Nanobody variants against a Streptomyces sigma-70 family RNA polymerase sigma factor

Target sigma factor: MSDTAEETTRDEEFDAFYARTNRRLTAHALMRFGRDRQGVEDALQEAYIEAMKRWPKVRACPSPEGWVLTTMRHKLVRDGRRWRNRWKPVELTVPASPTATVEETSEALATLRALTTLPPRQREVIVMATSGMSYQEISAELGITTRGVGSNLHKARARLTLLLSIPPGFDREGERLMSPSPRDPLYAVLSAAAAWLLDGLCAEQRGREPGRGSGNDSGRGHGRGHGRGNR

Starting nanobody: QWQLVESGGGLVQAGGSLRLSCTASGFTISSATVGWYRQTAGNEREWVAFIFISRSPYYADSVKGRFTISRDNAKNTVYLQMNSLKPEDTAVYYCAAVRPGSPNNRHWGQGTPVTVSS

The site combines target helices around Glu107, Leu162 and Val189 with loops at Ser165–Phe170 and Pro182–Asp184. The nanobody's CDR2 faces target Glu107 and the nonpolar patch of Pro185, Ala188, Val189 and Ala192. Binder Thr33 and Val98 meet target Pro167, while framework residues Tyr37, Trp47 and Trp108 lie along the two loops. Numbering is sequential along each chain and follows no antibody scheme. All structures and binding outcomes here are computed, and none comes from an experiment. Each step modifies the parent sequence, meaning the best design so far.

Step 1. F52Y/S54D is predicted to bind far worse. In the parent's CDR2, Phe52 rests against target Glu107, Ile166 and Val189, and Ser54 hydrogen-bonds to Glu107. The variant cannot be placed reliably, so its contacts are unknown. Aspartate may repel Glu107, or the tyrosine hydroxyl may crowd the site. Both swaps are dropped.

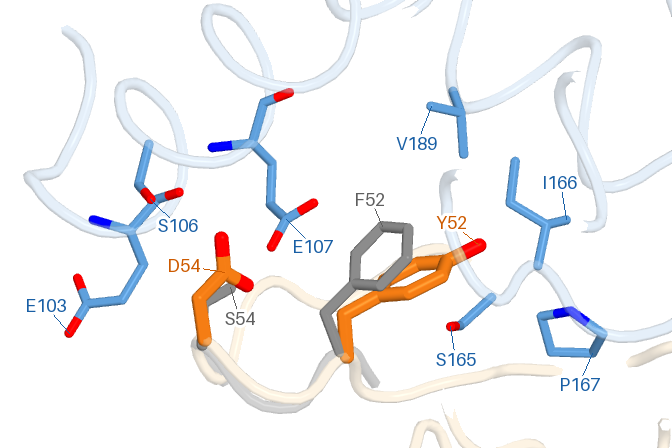
F52Y/S54D laid onto the parent pose near target Glu107, Ile166 and Val189, with old side chains gray, new ones orange and target residues blue. Throughout, dashed lines are the polar contacts of just the one model drawn; only those that persist from model to model count as bonds in the text.

Step 2. F52L outperforms the parent by a wide margin in silico and is carried forward. Leucine keeps the contact with target Glu107 but gives up Ile166 and Val189, and binder Ser56 loses touch with target Glu103. Lost contacts do not explain a gain, though a smaller, nonaromatic side chain may fit this space more easily.

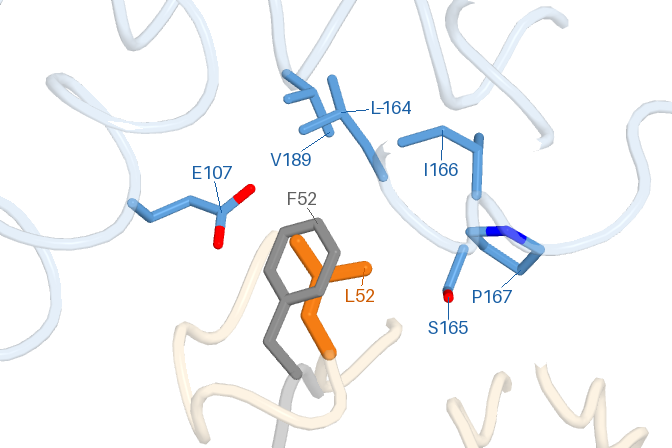
F52L with target Glu107, Ile166 and Val189.

Step 3. I53R/N104L is expected to reduce affinity sharply and is discarded. Binder Ile53 in CDR2 only grazes target Ser165, and arginine finds no lasting partner. Position 104 in CDR3 has none before or after. The pose shifts, and binder Trp47 loses its hydrogen bond to the target Pro182 backbone, but this step cannot show which swap is responsible.

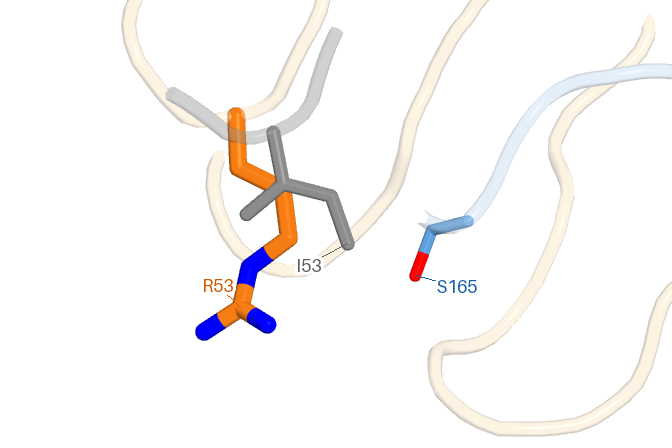
I53R with target Ser165.

Step 4. With S54V/Y58N, predicted binding is greatly reduced, and the parent stands. Valine cannot make the side-chain hydrogen bond from binder Ser54 to target Glu107. Asparagine replaces the CDR2 ring that covers target Ala188, Val189 and Ala192, and a small polar group probably suits that patch poorly. No dependable pose emerges to check either explanation.

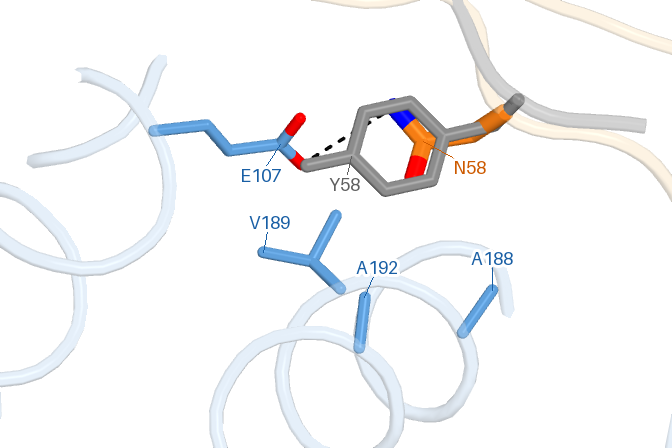
Y58N with target Glu107, Ala188, Val189 and Ala192.

Step 5. T33I/S54R is predicted to impair binding severely and is not kept. Thr33 in CDR1 hydrogen-bonds to the target Ser165 backbone and lies against Pro167, and isoleucine lacks its hydroxyl. Arginine at 54 could in principle pair with target Glu107, but may be too long for the space serine occupies. The variant's placement is uncertain, so both readings are inferences.

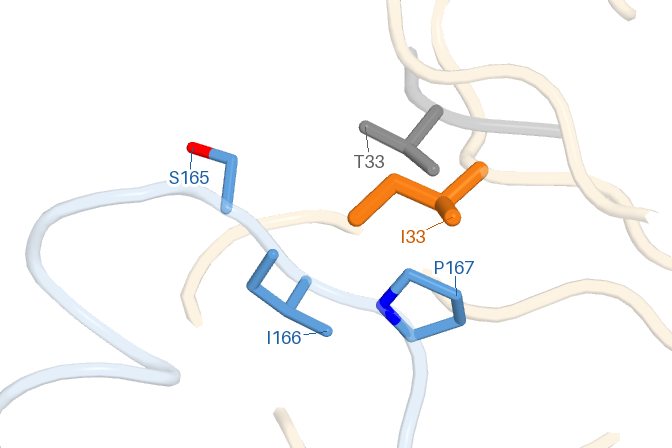
T33I with target Ser165, Ile166 and Pro167.

Step 6. F50Y/S56T underperforms heavily in silico and is set aside. In the parent's CDR2, Phe50 sits among target Pro167, Pro185 and Val189, and Ser56 touches Glu107. The variant yields no trustworthy pose. Burying a hydroxyl among nonpolar residues could be costly, as could a branched side chain beside Glu107.

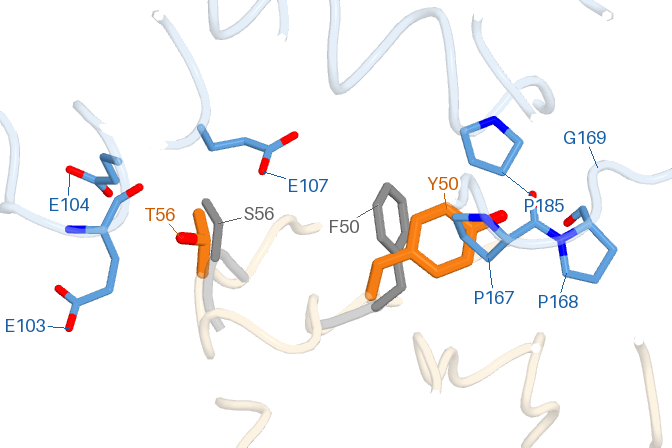
F50Y/S56T laid onto the parent pose near target Glu107, Pro167 and Pro185.

Step 7. N104L alone is predicted to bind far worse and is rejected. Neither side chain holds a steady contact with the target, so the interface offers no explanation. Asparagine may help shape CDR3 next to binder Pro103, which meets target Leu162. This swap could be enough to account for the loss in step 3.

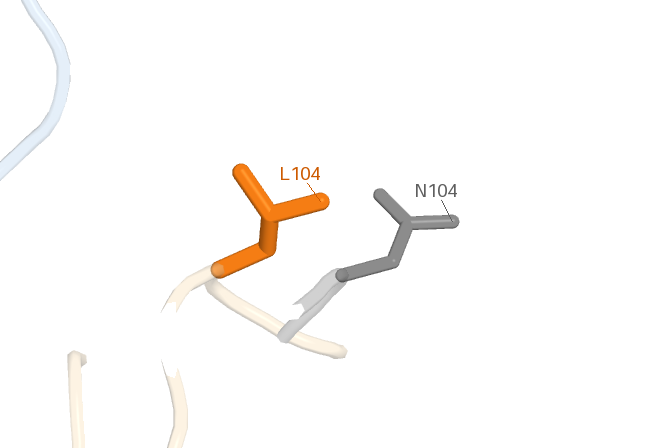
N104L, with no target residue close enough to be drawn.

Step 8. R55G/S56A is expected to enhance affinity, and both swaps enter the parent sequence. Contacts hardly change: binder position 55 still skims target Glu103, and alanine lies against Glu107 as serine did. Smaller side chains may let the CDR2 turn settle against the helix, but neither swap can be credited separately.

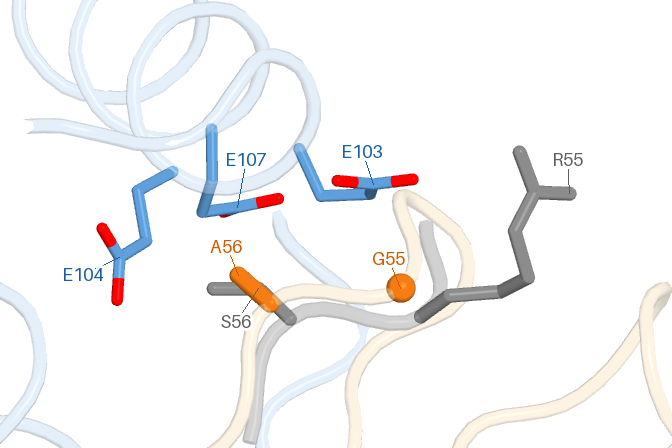
R55G/S56A with target Glu103, Glu104 and Glu107.

Step 9. F50I/L52M leaves predicted binding about the same and is not adopted. Ile50 only brushes target Pro167 and Pro185 and no longer reaches Val189, while Met52 adds Ile166 to its Glu107 contact. Elsewhere, binder Tyr58 trades target Ala188 for Glu107, and binder Tyr37 stops leaning on Pro168. Binder Glu44 and Ala56 pick up target Arg172 and Glu103, respectively. The gains may offset the losses.

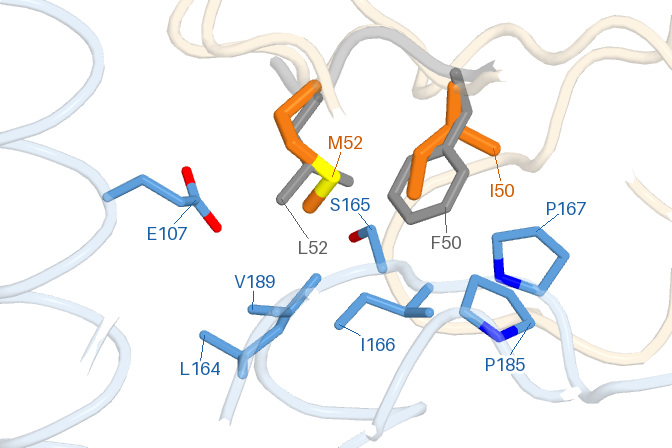
F50I/L52M with target Glu107, Ile166, Pro167, Pro185 and Val189.

Step 10. R99N performs on a par with the parent in silico, so Arg99 stays. This CDR3 arginine makes only glancing contact with target Ser165, and asparagine has no stable partner. Binder Pro103 gains target Thr161 without evident benefit.

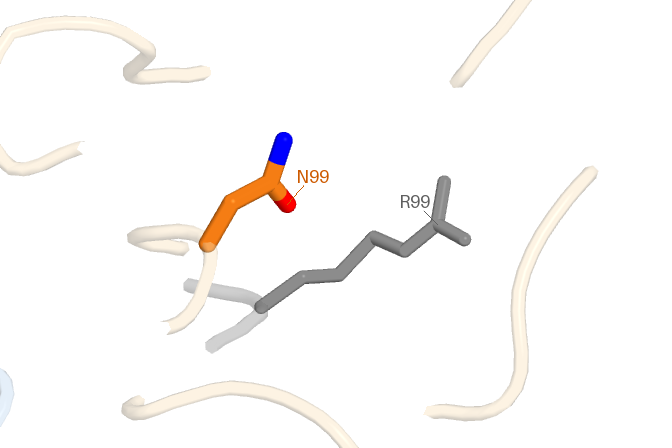
R99N, with no target residue near enough to appear.

Step 11. I53R/R106V is predicted to improve binding, and the pair is retained. Val106 in CDR3 rests on target Pro168, where Arg106 in the current parent has no steady contact. Arg53, like isoleucine, only grazes target Ser165. Binder Glu46 gains a salt bridge to target Arg183 and binder Pro103 reaches Thr161, while binder Arg45 leaves Phe170. A compact nonpolar group against the proline ring is a plausible source of the gain, although neither swap is tested alone.

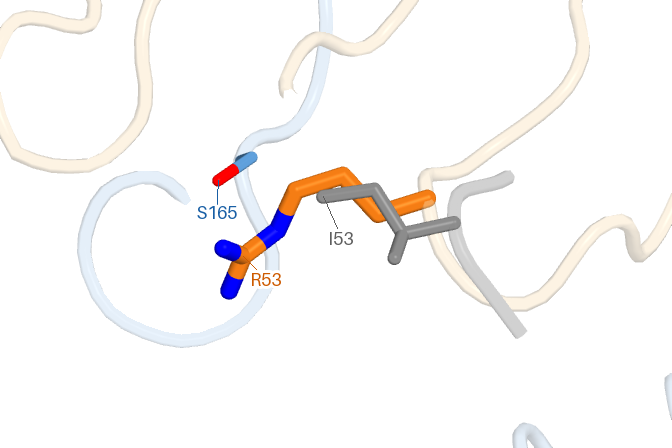
I53R beside target Ser165.

Step 12. L52V/P57V is expected to have little effect on affinity, and the parent is unchanged. Val52 meets target Glu107 as leucine does, and binder position 57 loses only a marginal contact with Glu104. Binder Arg45 returns to target Phe170, but the Glu46 salt bridge and the close fit of Ser54 against Glu107 are lost. Position 52 appears to accept several aliphatic shapes.

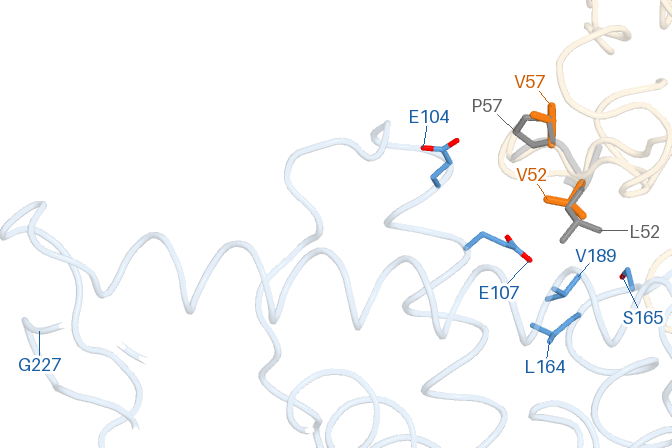
L52V/P57V with target Glu104, Glu107 and Val189.

Step 13. With Y59E, predicted binding is essentially unchanged, and tyrosine is kept. Neither residue at this CDR2 position engages the target consistently, which probably explains why the added charge matters little.

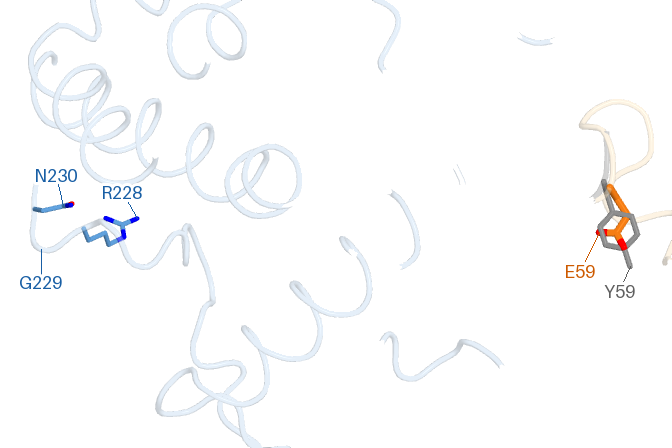
Y59E with target Arg228, Gly229 and Asn230.

Step 14. S54G/V98L is predicted to bind about as well as the parent and is not carried forward. Gly54 gives up the hydrogen bond to target Glu107 and only brushes Glu103. In CDR3, Leu98 contacts target Ser165 and Ile166 instead of Pro167. Binder Arg45 gains target Phe170, and binder Pro103 loses Thr161. The Ser54 hydrogen bond thus seems dispensable here, unless leucine compensates for it.

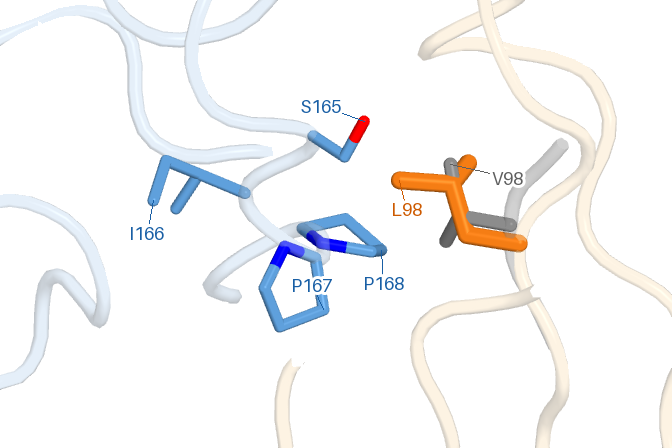
V98L with target Ser165, Ile166, Pro167 and Pro168.

The best design comes from step 11 and carries F52L/I53R/R55G/S56A/R106V. It is predicted to bind far better than the starting nanobody, and its interface is modelled with confidence.

Final nanobody: QWQLVESGGGLVQAGGSLRLSCTASGFTISSATVGWYRQTAGNEREWVAFILRSGAPYYADSVKGRFTISRDNAKNTVYLQMNSLKPEDTAVYYCAAVRPGSPNNVHWGQGTPVTVSS

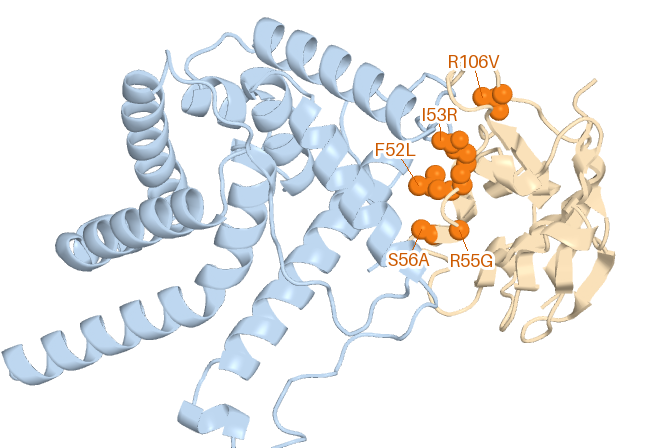
The final complex, with the target pale blue, the binder pale orange and side chains that differ from the start as orange spheres.

The predictions favor a binder that covers the target's proline-rich loop and neighboring helix with aromatic and aliphatic side chains. Binder Tyr37, Val98, Val106 and Trp108 together cover target Pro167, Pro168 and Phe170, while binder Trp47, Phe50 and Tyr58 cover the Pro185–Ala192 patch. Thr33, Tyr37 and Trp47 supply hydrogen bonds to the target backbone, and Glu46 pairs with target Arg183. The framework residues among these are never varied, so their roles rest on modelled contacts alone.

Near target Glu107, the predictions favor a compact CDR2, with an aliphatic residue at 52 and small residues at 54 to 56. Binder positions 57, 59 and 99 appear tolerant. The clearest choices to avoid are phenylalanine at 52 and leucine in place of Asn104. Tyrosine at 50 or 52, aspartate, valine or arginine at 54, and Ile33, Thr56 and Asn58 also warrant caution, although each is seen only in a paired swap.